User: I want to learn what makes a nanobody better against pyrophosphatase PpaX from Carnobacteriaceae. Here are the chains, numbered straight along each one rather than by an antibody scheme.
Target sequence (possibly one domain of the protein): MTFKTVLFDFDGTIADSNQLISESHFVVMQENFPGRFQKSDMPQFNGPSLEEIYGTLDFNRKDELIARYREVMLEKHDEMISIFPGIKELLKKLHQEGISMGVVSTKRKDVLKQGVDLLGITEYFDTIIGSGDFIHPKPNPESLLLAMDLLKADKETSVMVGDNHHDILAGNNAGVASVFVGWSEKTTAFIKPYNPSKIVGNPKELEEFILSNRRG
Starting nanobody: QVQLQESGGGLVAAGGSLRLSCAASGNIGSIYYAGWYRQAPGKERELVASIGSDPYINYADSVKGRFTISRDNAKNTVYLAMASLKPEDTAVYYCAAEFYGSGFGDDYDFSGYIYWGQGTQVTVSS

Co-folded model of the target and the binder:
């Protein structure tokens, strides 16, 4: 099987957003709960729902606190978003080899495009699918199938690359190969039940998997 | 805090049926994605069934046609109807759920953070 098309999730696969999330929580905590939290406390808030976090801290103000968190997150986005090591080199290599590429994310489309531009990787993607482009988010295959239609891609030569079970399930549901990235915050043990087609440990292994299957 | 409470487990003869329930409570939004997992002694946890915010449903091959996952959004509750039970279905069954409102910037940008129940034992006797 020869791969001709690669679809990527964004956050956790291409972009490292963990510092952005932690700093955004820290700003809200300092403004509203002075003296209660240090920066070293912020990792515990990277993952749980905002409703749980802020509803537990102050139920009566939870909606206000959530809105403030989102405001801070957007203000800090440009400063704090970064690309995972080796990803830009990977995208450049795949582009040079004639691979068609797209981004498929549940992220709000305007923020997604801004992130792609800021990271200097816009030229590598023929399509960018974000929130607002589809009705049913991953693990529903709709967003992947939309991207594949725009890229004129075939299921047999397409692969979905992501860091989360929603990406793997969406790929499987779309009938394409699914690849889990080992730089994810999720473990191999976590992802195994979702039956990824491949698990890769780093961007070089991903490159080798995609390009070694080019012969068709 | 967020709690997922499983119920409906127990001992059942082969060929029998059980219905598991998982009620979510606490400071939570709507369920985005939910599933049932199981772990038999000495084995890794495996996905049994999952259900998204739309009707898209996944089943493990070993349970297709015998198990049905469903959800009641008004009650934040997920169900697993298990029929034609086999001794191989014996395991601790865990509910898992994900909720809208992750920390990635908007309501649809999910980190995939999963809340887990404590598990309920299902034992199928031959």
């Amino acid at each position: 099987m020869t791969f001709k098309t690669v679809l990527f999730d964004f956050d956790g696969t291409i972009a490292d957003s963990n510092q952005l999330i932690s700093e955004s929580h820290f700003v809200v905590m300092q403004e509203n709960f002075p003296g209660r939290f240090q920066k070293s406390d912020m990792p515990q808030f990277n993952g749980p729902s905002l409703e749980e976090i802020y509803g537990t801290l102050d139920f009566n103000r939870k909606d206000e606190l959530i809105a403030r968190y989102r405001e801070v997150m957007l203000e800090k986005h440009d400063e704090m978003i970064s690309i995972f090591p080796g990803i830009k080199e990977l995208l450049k290599k795949l582009h040079q080899e004639g691979i068609s590429m797209g981004v498929v994310s549940t992220k709000r489309k305007d923020v997604l495009k801004q992130g792609v531009d800021l990271l200097g990787i816009t030229e590598y993607f023929d399509t960018i699918i974000g929130s607002g482009d589809f009705i049913h988010p991953k693990p529903n295959p709709e967003s992947l199938l939309l991207a594949m239609d725009l890229l004129k891609a075939d299921k047999e030569t397409s692969v979905m690359v992501g860091d989360n079970h929603h990406d793997i399930l969406a790929g499987n549901n779309a009938g394409v190969a699914s690849v889990f990235v080992g730089w994810s915050e999720k473990t191999t043990a976590f992802i195994k039940p979702y039956n990824p087609s491949k698990i890769v440990g780093n961007p070089k292994e991903l490159e080798e998997f995609i390009l070694s299957n080019r012969r068709g | 805090q967020v709690q997922l409470q499983e119920s409906g487990g127990g001992l059942v003869a082969a060929g029998g049926s059980l219905r598991l329930s998982c009620a979510a409570s606490g400071n939570i939004g709507s369920i985005y994605y939910a599933g049932w997992y199981r772990q038999a002694p000495g084995k890794e946890r495996e996905l049994v069934a999952s259900i998204g915010s739309d009707p898209y449903i996944n089943y493990a091959d070993s349970v297709k046609g015998r198990f049905t996952i469903s959800r009641d959004n008004a009650k934040n509750t997920v169900y697993l109807a298990m029929a034609s039970l086999k001794p191989e279905d014996t395991a601790v069954y865990y509910c898992a759920a994900e909720f809208y409102g992750s920390g990635f910037g908007d309501d649809y940008d999910f980190s995939g953070y999963i809340y887990w129940g404590q598990g309920t034992q299902v034992t199928v006797s031959s």
How does the starting design sit?

Reply: All three CDRs touch the target. In CDR1, the binder's N27 pairs backbone to backbone with the target's E52, while Y32 and Y33 lie near the target's P137, P139, H165 and H166. In CDR2, D54 meets H136 and N140, and Y56 meets P141 and N173. The long CDR3 brings E98 to H165 and H166, F104 to I21, I114 to H165 and F190, and Y115 to S49 and E52. Framework residues Y37 and L47 rest on Y194. Everything here, structures and binding effects alike, is computed rather than measured, so experiments could disagree.

User: The first trial joins two CDR3 mutations, E98D and F110P. Is the pair favourable or unfavourable for binding?

Reply: Unfavourable, by a large predicted margin, so the starting design remains the working design. E98 hydrogen-bonds to the target's H165 and H166, while F110 only grazes T106 and N164. The model finds no trustworthy placement for the variant, so its new contacts can't be read. Aspartate keeps the negative charge but is shorter, which may leave it short of the histidines. The pair doesn't prove that.

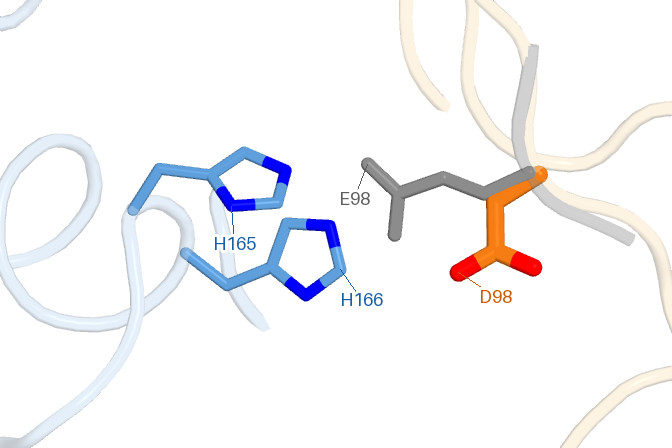
E98 of the starting design in gray and D98 of the variant in orange, laid onto the earlier pose, with the target's H165 and H166 in blue. The close-ups each come from a single predicted structure, whose polar contacts are dashed; the text counts only contacts that most of the models share.

User: The next trial is F104A with F110P again. In which direction does it shift affinity for the target?

Reply: Neither direction; predicted affinity is about unchanged, and the working design stays. F104 packs against the target's I21, whereas A104 only brushes R70 and M73. P110 still grazes T106. Elsewhere, N27 loses its backbone pairing with E52 but gains packing on F59. Since F110P is tolerated here, suspicion in the first trial leans towards E98D, though neither was tested alone.

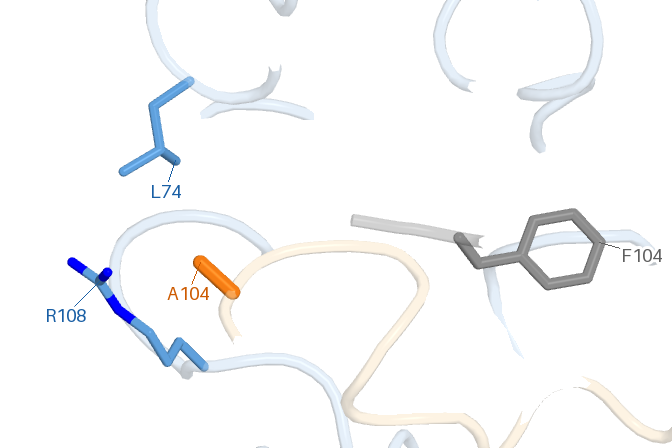
F104 in gray and A104 in orange, with the old binder laid onto the new pose and the target's L74 and R108 in blue.

User: Now Y33D in CDR1 with Y113L in CDR3. Does this make the binder weaker?

Reply: Yes, much weaker by prediction, and the working design is unchanged. Y33 packs on the target's P139, H165, H166 and L169, and Y113 packs on G47 and P48. The variant has no reliable modelled pose. Both mutations remove an aromatic ring from a packed spot, a likely cost, but their shares can't be separated.

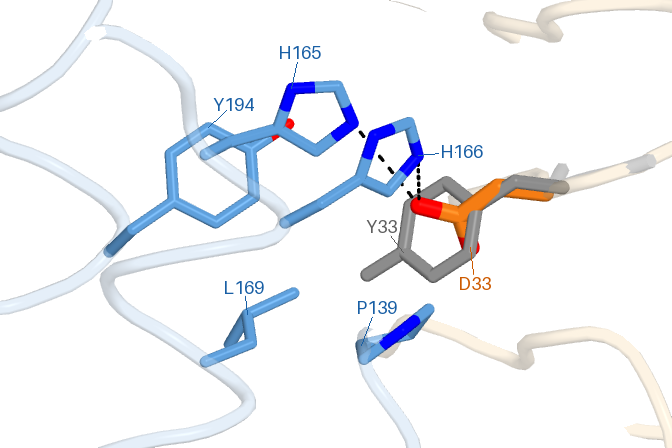
Y33 in gray and D33 in orange, with the target's P139, H165, H166, L169 and Y194 in blue.

User: Next, F104V and I114L, both in CDR3. Should I expect binding to stay intact or change?

Reply: Change, for the better, and by a large predicted margin. Both mutations are carried forward into the new working design. The contacts don't explain it: V104 has no steady target contact in place of F104's packing on I21, and L114 keeps H165 but gives up F190. The earlier F104A result does suggest that a large ring at 104 isn't essential.

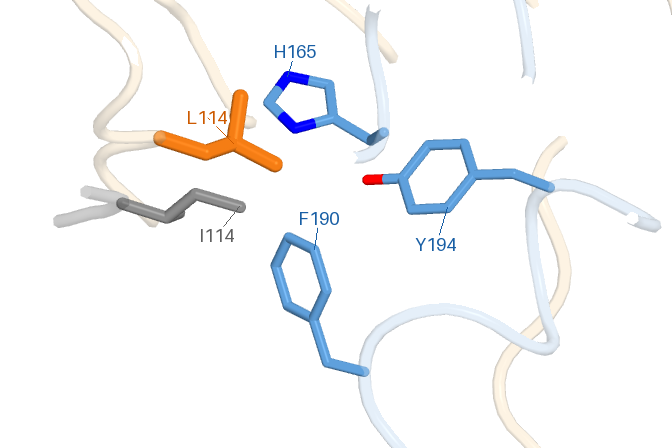
I114 in gray and L114 in orange, with the target's H165, F190 and Y194 in blue.

User: From that design, the trial is G101Y with V104A. Which way does affinity for the target move?

Reply: Downward, strongly, in the model's view; the working design stays. This happens even though Y101 gains a hydrogen bond to the target's S49 and packs on S49 and E51, where G101 merely grazed E51. A104 only touches R70 lightly. A bulky side chain where glycine had none may strain the loop, an inference the contacts can't confirm.

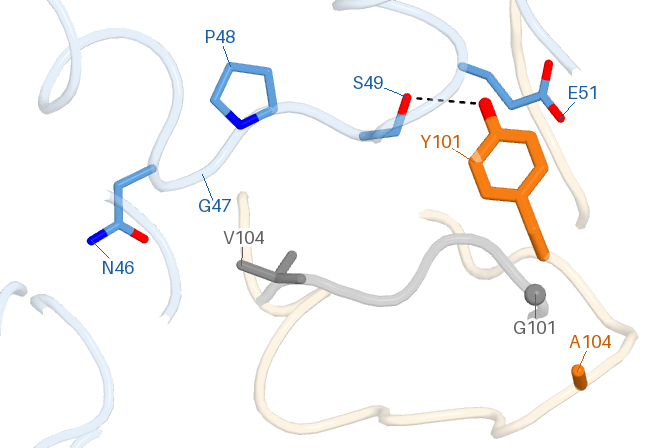
G101 and V104 in gray, Y101 and A104 in orange, with the target's N46, G47, P48, S49 and E51 in blue.

User: V104A returns, this time with F110P. Favourable or unfavourable?

Reply: Neither; it is predicted to be neutral, and the working design stays. A104 gains a backbone hydrogen bond to the target's Y69, P110 packs on T106, and the binder's D109 hydrogen-bonds to T106. Those additions bring no overall gain. With V104A harmless in this pairing, G101Y becomes the likelier culprit in the previous trial.

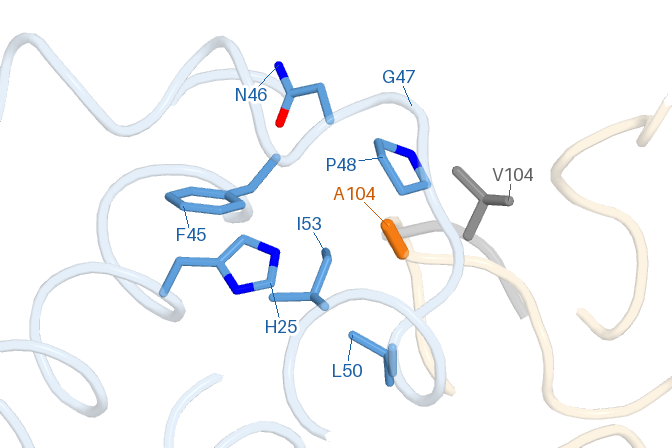
V104 in gray and A104 in orange, with the target's H25, F45, N46, G47, P48, L50 and I53 in blue.

User: Next, D54H in CDR2 and G105D in CDR3. In which direction does affinity shift?

Reply: Downward, with a large predicted loss, so neither mutation is kept. H54 still packs on the target's H136, as D54 did, and G105's light touch on M73 disappears. The binder's S111 gains packing on G47. One plausible reason is that D54's negative charge suits H136 better than a second histidine does, but G105D may share the blame.

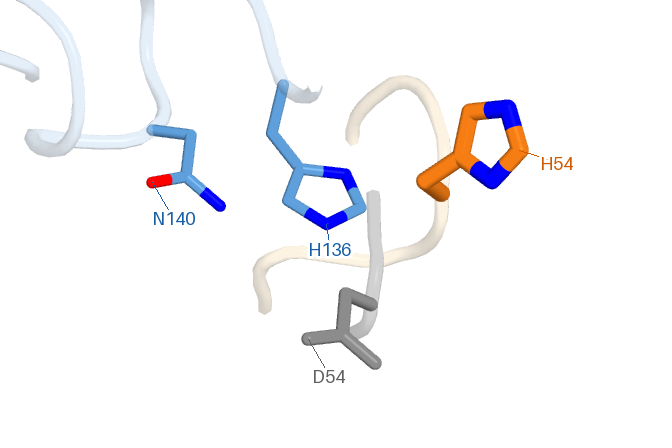
D54 in gray and H54 in orange, with the target's H136 and N140 in blue.

User: Now S102N and L114T in CDR3. Does the pair make this a weaker binder?

Reply: Yes, far weaker by prediction, and the working design holds. S102 packs on the target's S49 and L114 on H165, but the variant's pose is too uncertain to show what replaces them. Threonine is smaller and more polar than leucine, so it probably fills the spot by H165 less well. S102N can't be cleared, though.

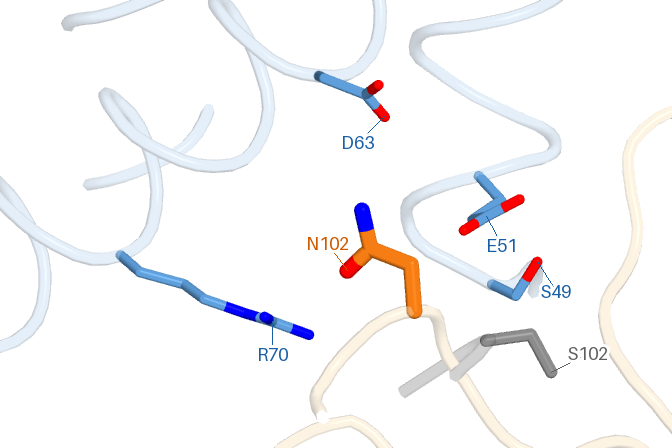
S102 in gray and N102 in orange, laid onto the earlier pose, with the target's S49, E51, D63 and R70 in blue.

User: Next come D106Y and G112F, also in CDR3. Does binding stay intact or change?

Reply: It changes for the worse, a plain predicted loss, and the working design stays. Yet Y106 gains a great deal: packing on the target's L20, M73, H77, K107 and V111, plus hydrogen bonds with M73 and R108. F112 packs on T106 and H166 but loses G112's backbone bond to K186, and Y115 loses its bond to the backbone of S49. Two large rings may crowd out better-placed contacts, so more contact isn't automatically better.

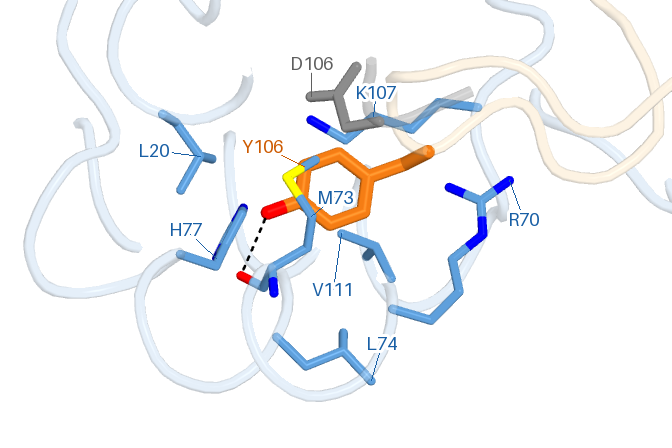
D106 in gray and Y106 in orange, with the target's L20, R70, M73, L74, H77, K107 and V111 in blue.

User: Then G101D with L114I. Which direction does affinity move?

Reply: Downward, by a large predicted step; both mutations are dropped. D101 gains packing on the target's S49 and L50 and a hydrogen bond to L50's backbone, S102 bonds to E51, and I114 reaches F190 again. As with G101Y, a side chain replaces glycine and the design suffers despite new contacts. Bulk at 101 is the shared suspect, though each test had a partner.

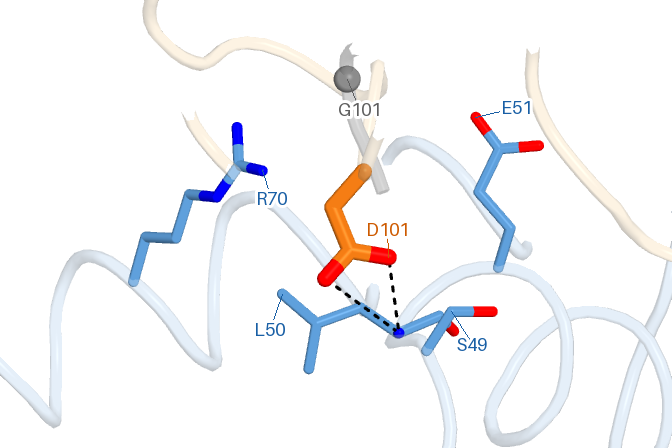
G101 in gray and D101 in orange, with the target's S49, L50, E51 and R70 in blue.

User: Now N27R in CDR1 and Y56G in CDR2. Favourable or unfavourable?

Reply: Unfavourable, again by a large predicted margin, so the working design stays. R27 keeps the backbone pairing with the target's E52 and adds a hydrogen bond to G55's backbone. Y56, however, packs on N140, P141 and N173, and G56 only grazes N140. Losing that whole aromatic side chain is the more visible cost, although N27R isn't isolated.

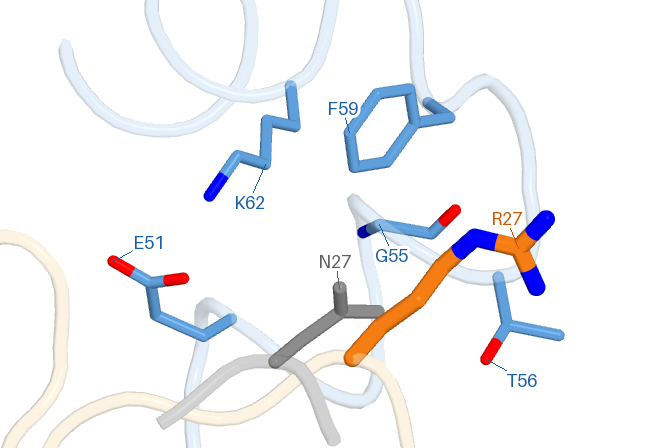
N27 in gray and R27 in orange, with the target's E51, G55, T56, F59 and K62 in blue.

User: The next trial has G52A and P55G, both in CDR2. In which direction does it shift affinity?

Reply: Upward, a plain predicted gain, and both mutations join the working design. A52 now packs on the target's P139, which G52 did not steadily touch. Position 55 has no steady contact before or after. Alanine's small nonpolar side chain plausibly suits the proline, but P55G could also contribute.

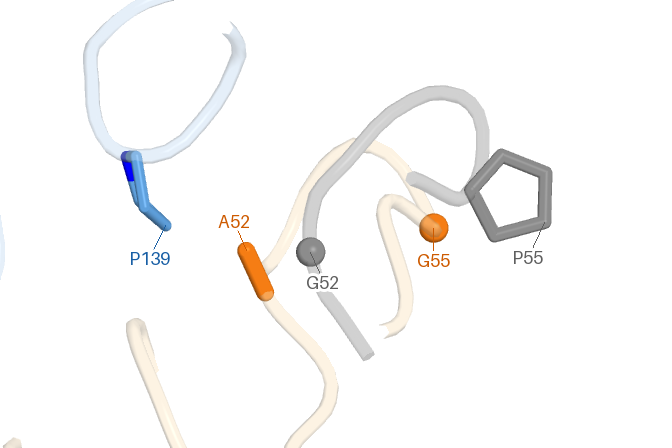
G52 and P55 in gray, A52 and G55 in orange, with the target's P139 in blue.

User: From there, D107G and Y115R in CDR3. Does this weaken the binder?

Reply: No, predicted binding is about unchanged, and the working design stays. Y115 packs on the target's E52 and hydrogen-bonds to E52 and to S49's backbone; R115 replaces all that with a salt bridge to E52. Opposite charges may make up for the lost tyrosine contacts. D107 was only grazing K107 and R108, and G107 still grazes K107.

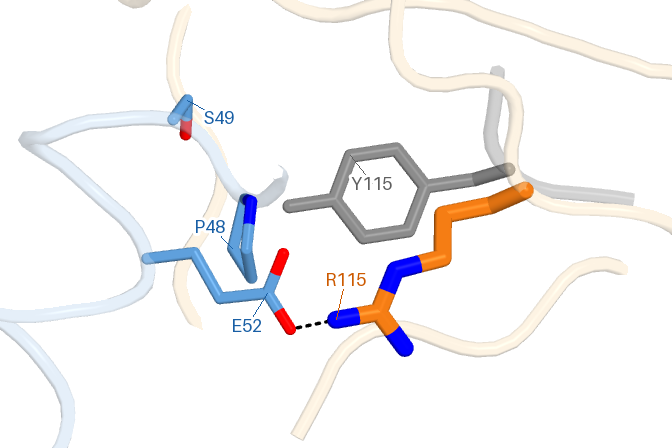
Y115 in gray and R115 in orange, with the target's P48, S49 and E52 in blue.

User: Next, N27T in CDR1 and D54S in CDR2. Intact or changed?

Reply: Changed, much for the worse by prediction; the working design stays. N27 pairs with E52 through its backbone and packs on G55, while D54 hydrogen-bonds to the target's H136 and N140. The variant has no dependable pose. Serine, like histidine in the D54H trial, lacks aspartate's negative charge, which may matter beside H136, but both trials carried a second mutation.

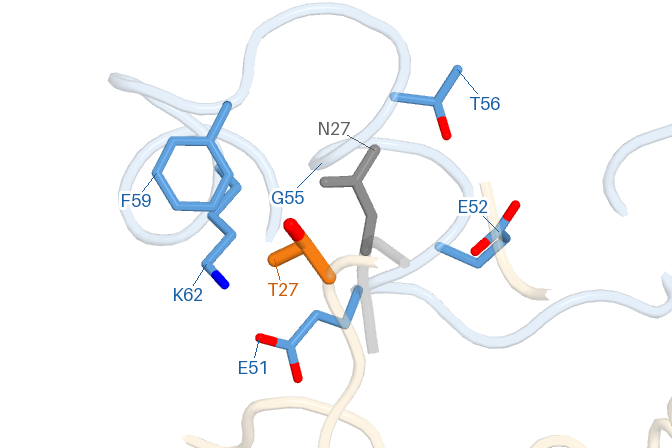
N27 in gray and T27 in orange, with the target's E51, E52, G55, T56, F59 and K62 in blue.

User: Now S50V in CDR2 with G103L in CDR3. Which way does affinity go?

Reply: Downward, by a large predicted amount, and neither mutation is kept. G103's backbone hydrogen bond to the target's Y69 gives way to L103 packing on R70, and S50's faint touch on L169 goes. D54 also loses its bond to H136, and Y56 its packing on N140 and P141. Leucine's bulk in place of glycine may be what disturbs the fit.

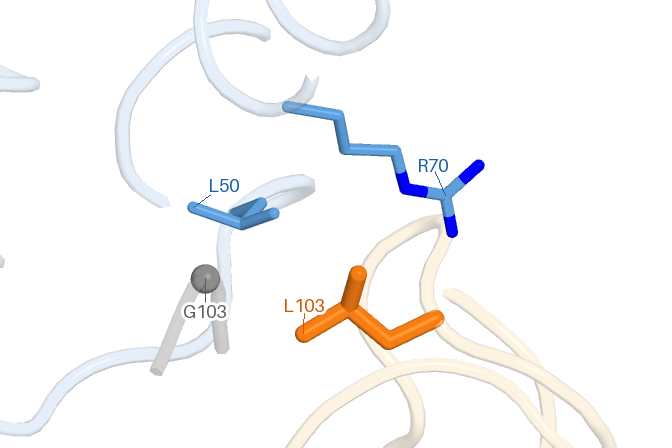
G103 in gray and L103 in orange, with the old binder laid onto the new pose and the target's L50 and R70 in blue.

User: And Y100D with S102Y, in CDR3?

Reply: Neither favourable nor unfavourable; the prediction is about level, and the working design stays. Y102 packs on the target's L50, I66 and R70, where S102 only grazed its neighbours. D100 touches S49 and E51 lightly. The new aromatic packing may be offset by placing an acid near the acidic E51.

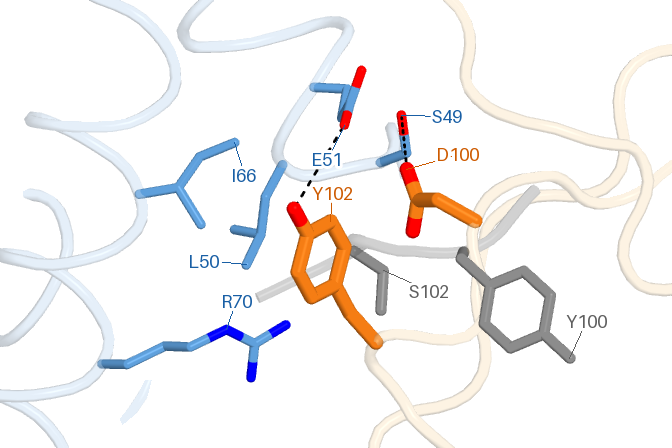
Y100 and S102 in gray, D100 and Y102 in orange, with the old binder laid onto the new pose and the target's S49, L50, E51, I66 and R70 in blue.

User: Which design is best overall?

Reply: The one carrying F104V, I114L, G52A and P55G, predicted to bind far better than the start.
Best design: QVQLQESGGGLVAAGGSLRLSCAASGNIGSIYYAGWYRQAPGKERELVASIASDGYINYADSVKGRFTISRDNAKNTVYLAMASLKPEDTAVYYCAAEFYGSGVGDDYDFSGYLYWGQGTQVTVSS

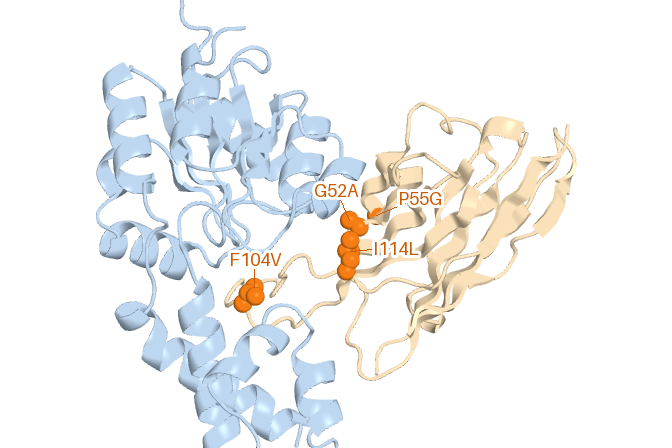
The whole complex, with the target in pale blue, the binder in pale orange and the side chains that differ from the start as orange spheres.

User: So what does this target want from a binder?

Reply: The predictions favor aromatic rings at Y33 and Y56, against the target's histidine, proline and asparagine patch, and acids at E98 and D54, facing H165, H166 and H136. Position 114 seems to want a nonpolar side chain, with leucine in the best design. A small alanine at 52 fits beside P139. Keep G101 and G103 free of bulk: every replacement there came with a large predicted loss, whatever contacts it added. N27 is best left alone, since both its replacements sat in losing pairs. Position 115 can apparently be tyrosine or arginine, both of which engage E52, while 104 does well without a large ring and 110 accepts proline. Avoid crowding 106 and 112 with large aromatics. Because mutations came in pairs, these are leanings rather than proofs.